# A nanobody against the copper chaperone CopZ

The starting design was a 125-residue nanobody with no reliably modelled position on its target, the copper chaperone CopZ from Bacillota. All structures and changes in binding described here were predicted by computation, and none was measured.

Target sequence: MEKIVIPVEGMSCGHCKNAVEKAVRALPGVTQAEVDLAAKTLTAEFDSNRTSLTKIKAAIEEEGYTPLP

Starting nanobody: QVQLVESGGGLVQAGGSLRLSCAASGSISRILYTGWYRQAPGKQRELVAAITSDGTTDYADSVKGRFTISRGNAKNTVYLQMNSLSVEDTAVYYCAASHTVYYTSGRPILPMHYWGQGTQVTVSS

The two are predicted to dock like this:
């Protein structure tokens, strides 16, 4: 199990938080996903055999937000 | 983009102390993790110490109790205080930073995105 904290640009409201959390939790192997709107970060726990940081970043981008590299 | 500049390296006698500084500039507001790495001749680069934006620190076992990582007031500078130096500490020391904090087994482990040019530390017997 891996854990990441990723700064994400563009998240400003509760809709943003819910959309990102749902999209990331839908990935296979993601066990937790939480957005902190004040910090503008996503924290996720995941199985690196089933998903990856790259796929998590792609899910954030598909929702219209920008994860920092 | 972020630029990292190391300073404070040099020659020191065994048992002595040095303090390294890493000055960051550029888009630094979203840097969550800063660390010091070292590379001795013929060896792989290894983590020495790291500090997260919330103040959590991690140290290589070989330096615990001798080295201390800290952050300056303005948060654009990170220091490595190195005490009780020995010849095995001789290496090029690199400052590195990342936007992402990545943990395995509860310890912060990073694919570092930004690197400085390095500063030489030489410990003579």
């Amino acid at each position: 199990m891996e854990k990441i904290v990723i700064p994400v640009e563009g998240m400003s409201c509760g809709h943003c938080k819910n959309a990102v959390e749902k999209a990331v939790r839908a990935l296979p192997g993601v066990t937790q996903a939480e957005v902190d709107l004040a910090a503008k970060t996503l924290t996720a726990e995941f199985d690196s055999n089933r998903t990856s940081l790259t796929k998590i970043k792609a899910a954030i981008e598909e929702e219209g937000y920008t994860p920092l590299p | 983009q972020v630029q990292l500049v190391e300073s404070g390296g040099g020659l020191v006698q065994a048992g002595g102390s040095l303090r390294l500084s890493c000055a960051a500039s550029g888009s630094i507001s979203r840097i969550l993790y800063t660390g010091w790495y070292r590379q001795a001749p013929g060896k792989q680069r290894e983590l020495v110490a790291a500090i997260t934006s919330d103040g959590t620190t991690d140290y290589a076992d070989s330096v615990k109790g001798r080295f201390t990582i800290s952050r300056g007031n303005a948060k654009n500078t990170v220091y490595l205080q190195m005490n009780s130096l020995s010849v095995e500490d001789t290496a090029v020391y690199y400052c590195a930073a990342s936007h992402t904090v990545y943990y395995t087994s509860g310890r912060p482990i990073l694919p570092m995105h930004y690197w400085g040019q390095g500063t030489q530390v030489t410990v003579s017997s």

Residues are numbered sequentially along each chain, without an antibody numbering scheme. Each trial altered the incumbent, the best design so far, and its substitutions were carried forward only if the variant took over that role.

## CDR3 and the target's first strand

Trial 1 made His99→Tyr and Met112→Asp in the binder's CDR3 loop, where the uncertain starting pose left the old contacts unknown. Were the binder to take on both, the predicted result would be improved binding, and this variant became the incumbent. A definite pose emerged, with Tyr99 against the target's Pro7, Leu68 and Pro69, while Asp112 had no lasting partner. The larger ring plausibly suited that nonpolar patch, although neither substitution was tested alone.

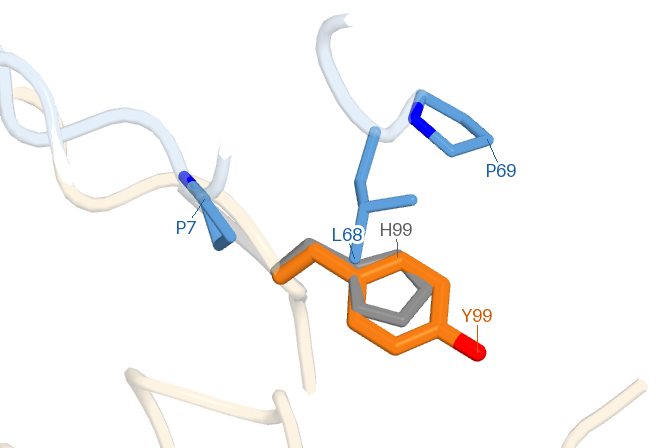
His99→Tyr, with the old side chain gray, the new one orange, and target Pro7, Leu68 and Pro69 blue. Only one of the repeated predictions is pictured each time, with dashes for its possible hydrogen bonds; the discussion ignores those that don't recur across predictions.

Trial 2 combined Tyr102→Ile with His113→Gln. The tyrosine had rested on the target's Glu2, Ile4 and Phe46, and the histidine had grazed its Pro69. Predicted affinity came out about even with the incumbent, which stayed. Ile102 lost Phe46, Gln113 had no steady contact, and binder Thr104 lost its hydrogen bond to Glu2. New packing by binder Val101 on target Val5 and binder Pro111 on target Leu53 may have compensated.

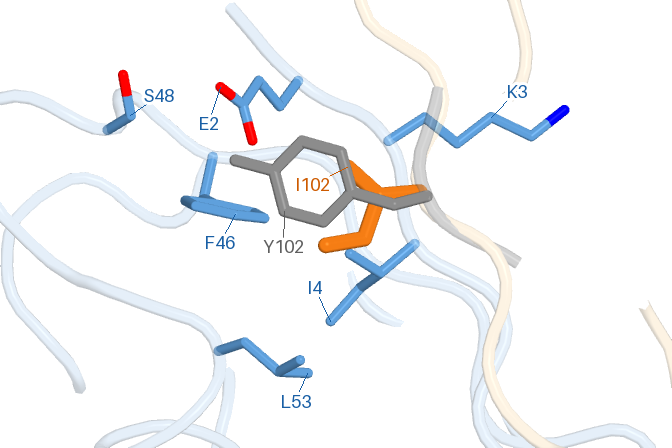
Tyr102→Ile beside target Glu2, Ile4 and Phe46.

Trial 3 made Val101→Leu at a residue whose backbone hydrogen-bonded to that of target Val5. Introducing leucine raised predicted affinity greatly, and the substitution was kept. The backbone bond survived and the longer side chain now lay against Val5, probably adding buried nonpolar surface to the strand pairing. Elsewhere, binder Asp112 gained a salt bridge to target Lys57, which may also have helped.

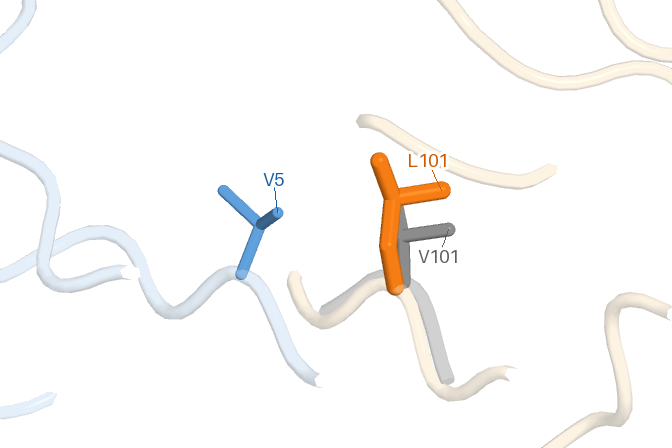
Val101→Leu beside target Val5.

Trial 4 made Thr100→Met, replacing a side chain that sat on target Leu53. With methionine there, the binder would be expected to lose affinity. Met100 reached the target's Ile4, Ile6 and Leu68 as well as Leu53, but binder Arg30 lost contact with target Ala39 and Leu68, and binder Leu32 with target Pro7. The added bulk seemed to gain local packing at the expense of the neighboring CDR1 loop.

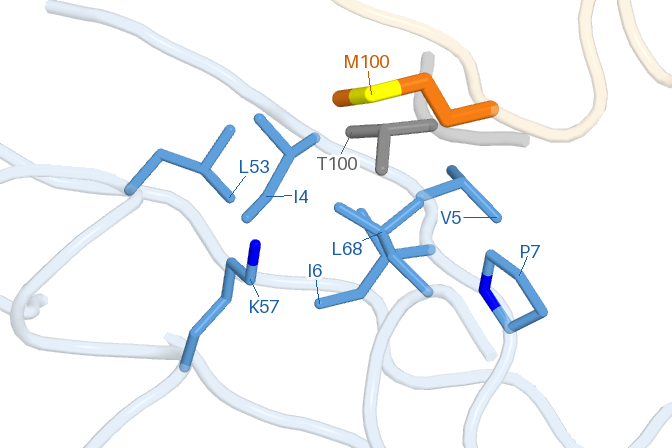
Thr100→Met among target Ile4, Ile6, Leu53 and Leu68.

## CDR1 and CDR3, from target Lys3 to Glu9

Trial 5 paired Arg30→Asp with Leu32→Ala. Arg30 had lain across the target's Pro7 and Leu68, formed a salt bridge with Glu9, and hydrogen-bonded to the backbone of Ala39 and Lys40; Leu32 had covered target Val5 and Pro7. The variant's computed affinity fell far behind the incumbent's. No dependable pose remained, so reversed charge and lost packing could only be suspected as causes.

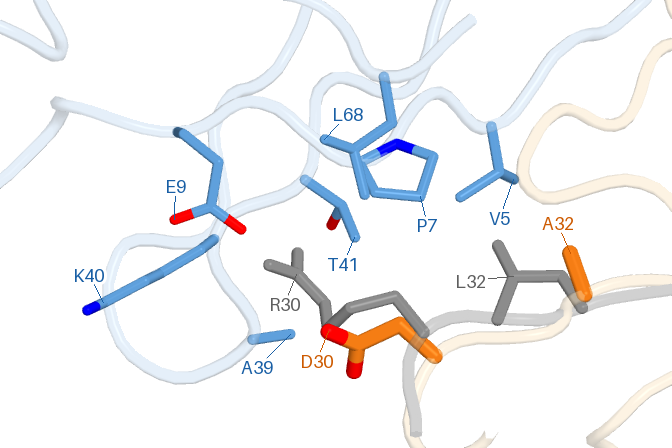
Arg30→Asp and Leu32→Ala, laid onto the incumbent's pose near target Val5, Pro7 and Glu9.

Trial 6 made Leu32→Asn, over target Val5 and Pro7, and Asp112→Pro, at the salt bridge to target Lys57. Introducing the pair sharply lowered predicted affinity. Asn32 only brushed Pro7, binder Arg30 came off that proline, and the salt bridge vanished. These losses apparently outweighed new hydrogen bonds from binder Tyr99 and Thr100 to the target's C-terminal backbone.

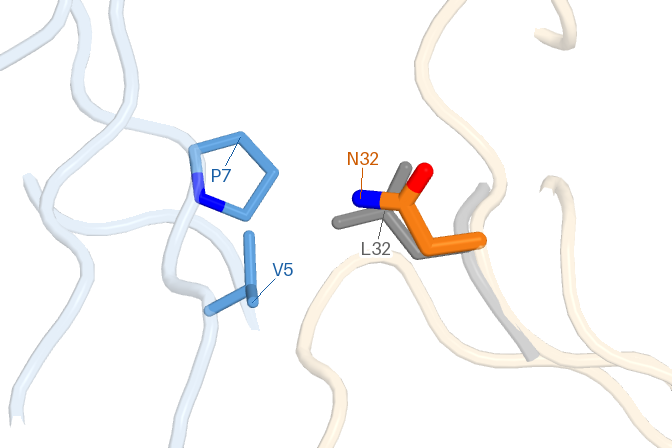
Leu32→Asn beside target Val5 and Pro7.

Trial 7 combined Arg30→Val with Tyr99→Met, changing residues that both touched target Pro7 and Leu68. Were the binder to adopt them, the modelled result would be a large loss of binding. Val30 found no stable partner, and Met99 held target Leu68 and Pro69 but not Pro7. Uncovering that proline and removing arginine's polar bonds were both plausible costs.

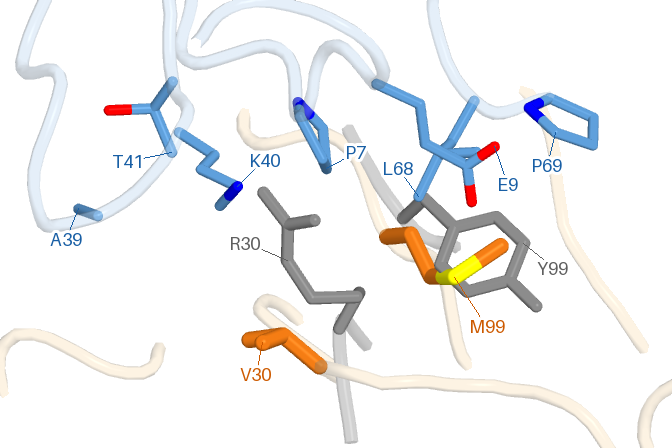
Arg30→Val and Tyr99→Met near target Pro7, Glu9, Leu68 and Pro69.

Trial 8 made Tyr102→Met and Tyr103→His. In this incumbent Tyr102 touched the target's Glu2, Ile4, Phe46 and Leu53, while Tyr103 leaned on target Lys3 and paired with its backbone. Predicted affinity came out far behind the incumbent's. The variant could not be placed reliably, leaving no contacts to explain the loss or divide the blame.

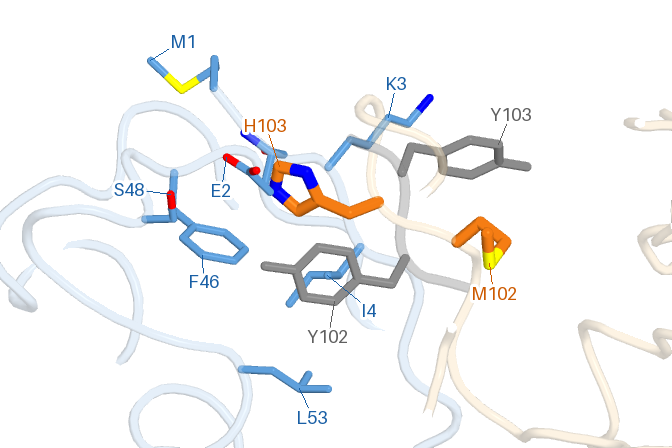
Tyr102→Met and Tyr103→His, laid onto the incumbent's pose near target Glu2, Lys3, Ile4 and Phe46.

Trial 9 made Arg30→Leu alone, at the residue linking the binder to target Glu9, Ala39 and Lys40. Introducing leucine lowered computed affinity greatly. Of arginine's contacts, only the one with target Leu68 survived, though binder Thr104 gained packing on target Glu2. A purely nonpolar side chain seemed a poor substitute for one with both a long stem and a hydrogen-bonding tip.

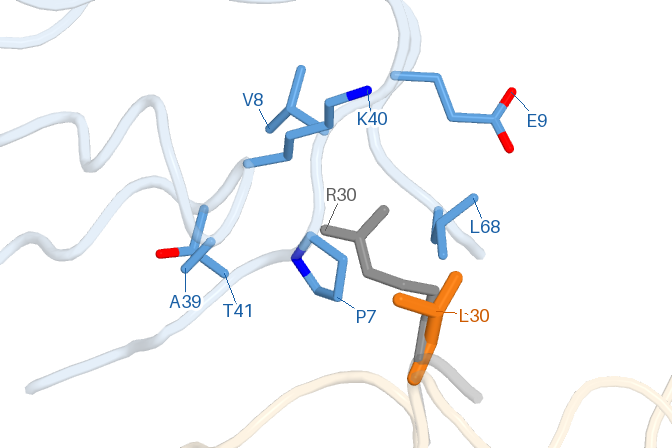
Arg30→Leu near target Pro7, Glu9, Ala39, Lys40 and Leu68.

## Around target Leu53, Ile4 and Glu2

Trial 10 made Pro111→Ala, where the proline had only skimmed target Leu53. Were the binder to take on alanine, binding would be expected to improve, and this variant became the incumbent. Ala111 touched Leu53 just as lightly, so the contacts did not explain the gain. Releasing proline's backbone constraint may have let the loop settle more easily.

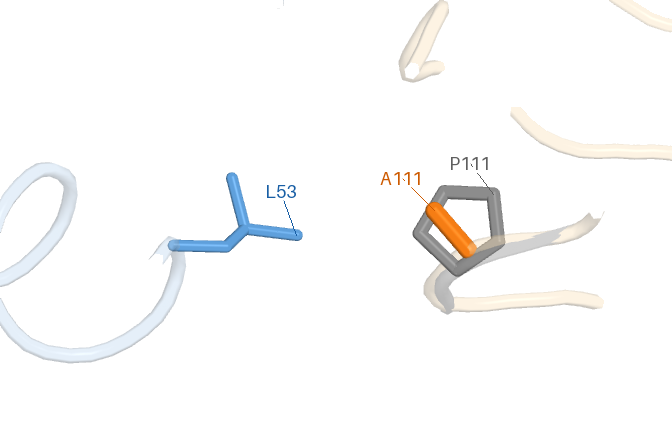
Pro111→Ala beside target Leu53.

Trial 11 joined Arg30→Gly, at the salt bridge to target Glu9, with Tyr102→Ile, on the patch around target Ile4. Set against the incumbent, the variant trailed far behind in predicted affinity. Gly30 made only glancing contact with target Pro7 and Leu68, and Ile102 retained only Ile4. Since isoleucine had been tolerated in trial 2, losing arginine was the likelier main cause, although the backgrounds differed.

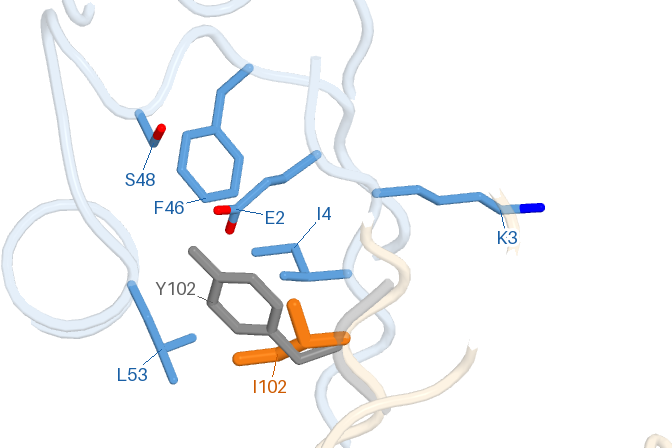
Tyr102→Ile among target Glu2, Ile4, Phe46 and Leu53.

Trial 12 made Leu101→Met, against target Val5, and Tyr102→Gln, against target Glu2, Ile4, Phe46 and Leu53. Introducing both cut modelled affinity steeply. Met101 preserved leucine's contacts, whereas Gln102 kept Ile4 and hydrogen-bonded to Glu2 but left Phe46 and Leu53. The new bond probably did not repay the lost packing, though methionine could also have contributed.

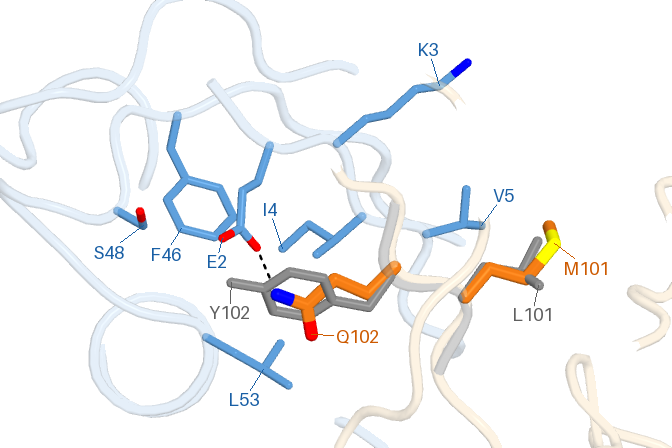
Leu101→Met and Tyr102→Gln near target Glu2, Ile4, Val5 and Phe46.

Trial 13 made Thr104→Ser at a residue hydrogen-bonded to target Glu2. With serine there, the predicted result would be essentially unchanged binding, so the incumbent stayed. Serine kept the bond, suggesting that threonine's methyl group added little.

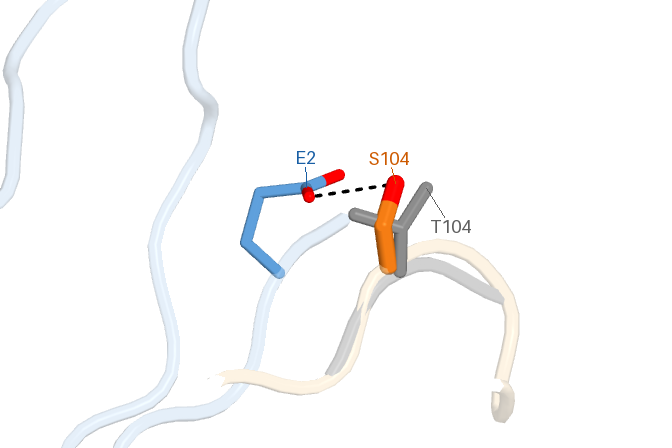
Thr104→Ser beside target Glu2.

Trial 14 made Tyr102→Val alone, replacing the ring that spanned target Glu2, Ile4, Phe46 and Leu53. The variant's predicted affinity came out behind the incumbent's. Valine touched only Ile4 and was presumably too short to cover the rest of the patch.

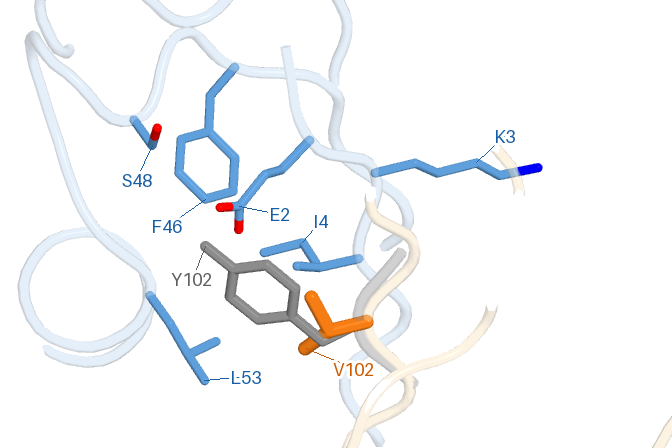
Tyr102→Val among target Glu2, Ile4, Phe46 and Leu53.

## On either side of target Pro7

Trial 15 combined Thr100→Glu and Leu101→Trp, at residues resting on target Leu53 and Val5 respectively. Introducing them greatly lowered predicted affinity, and no trustworthy pose was found. A charge in nonpolar surroundings or an oversized ring could have been responsible, but the two were not separated.

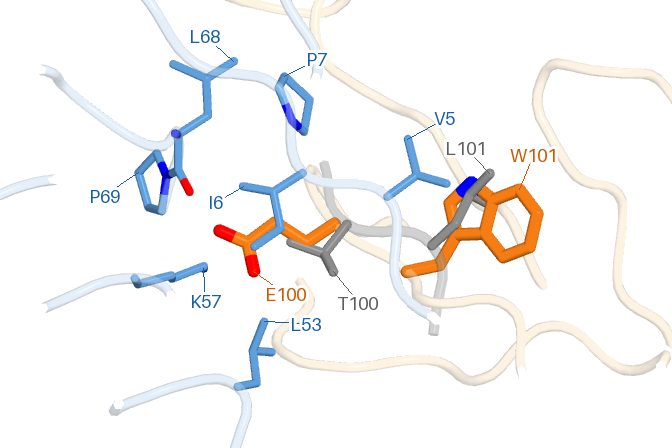
Thr100→Glu and Leu101→Trp, laid onto the incumbent's pose near target Val5, Ile6 and Leu53.

Trial 16 made Arg30→Glu, where arginine had engaged the target's Pro7, Glu9, Ala39, Lys40 and Leu68. Were the binder to take on glutamate, the computed result would be a loss of binding. Glu30 gave up the polar bonds but still lay on Pro7 and Leu68. That retained packing might explain why reversing the charge cost less than leucine had, although the incumbents differed.

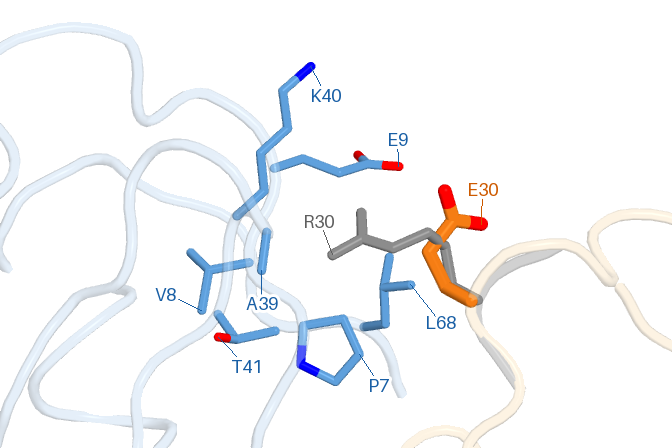
Arg30→Glu near target Pro7, Glu9 and Leu68.

## The whole interface

The best design was the variant from trial 10, carrying His99→Tyr, Val101→Leu, Pro111→Ala and Met112→Asp. It had a confidently modelled interface and far better predicted binding than the start.

Final nanobody: QVQLVESGGGLVQAGGSLRLSCAASGSISRILYTGWYRQAPGKQRELVAAITSDGTTDYADSVKGRFTISRGNAKNTVYLQMNSLSVEDTAVYYCAASYTLYYTSGRPILADHYWGQGTQVTVSS

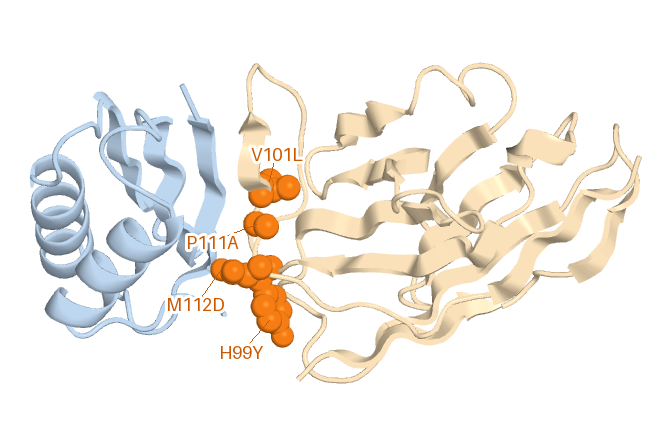
The final complex, with the target pale blue, the binder pale orange, and side chains that differ from the start as orange spheres.

The predictions favored a binder whose CDR3 paired with CopZ's first strand, joining the backbones of binder positions 101 and 103 to target Val5 and Lys3. Leucine suited position 101 better than valine. Tyrosine at 102 gave the broadest coverage around target Ile4 and Phe46, although isoleucine was tolerated in one combination. Around target Pro7, the favored arrangement used binder Tyr99, Leu32 and especially Arg30, which supplied packing, a salt bridge and hydrogen bonds to the target's backbone.

Elsewhere on the binder, the predictions favored compact threonine at 100, either threonine or serine at 104, and alanine over proline at 111, with Asp112 facing target Lys57. They argued against replacing Arg30, adding bulk at 100 or shrinking 102 to valine, and, on the weaker evidence of paired substitutions, against small or polar residues at 32.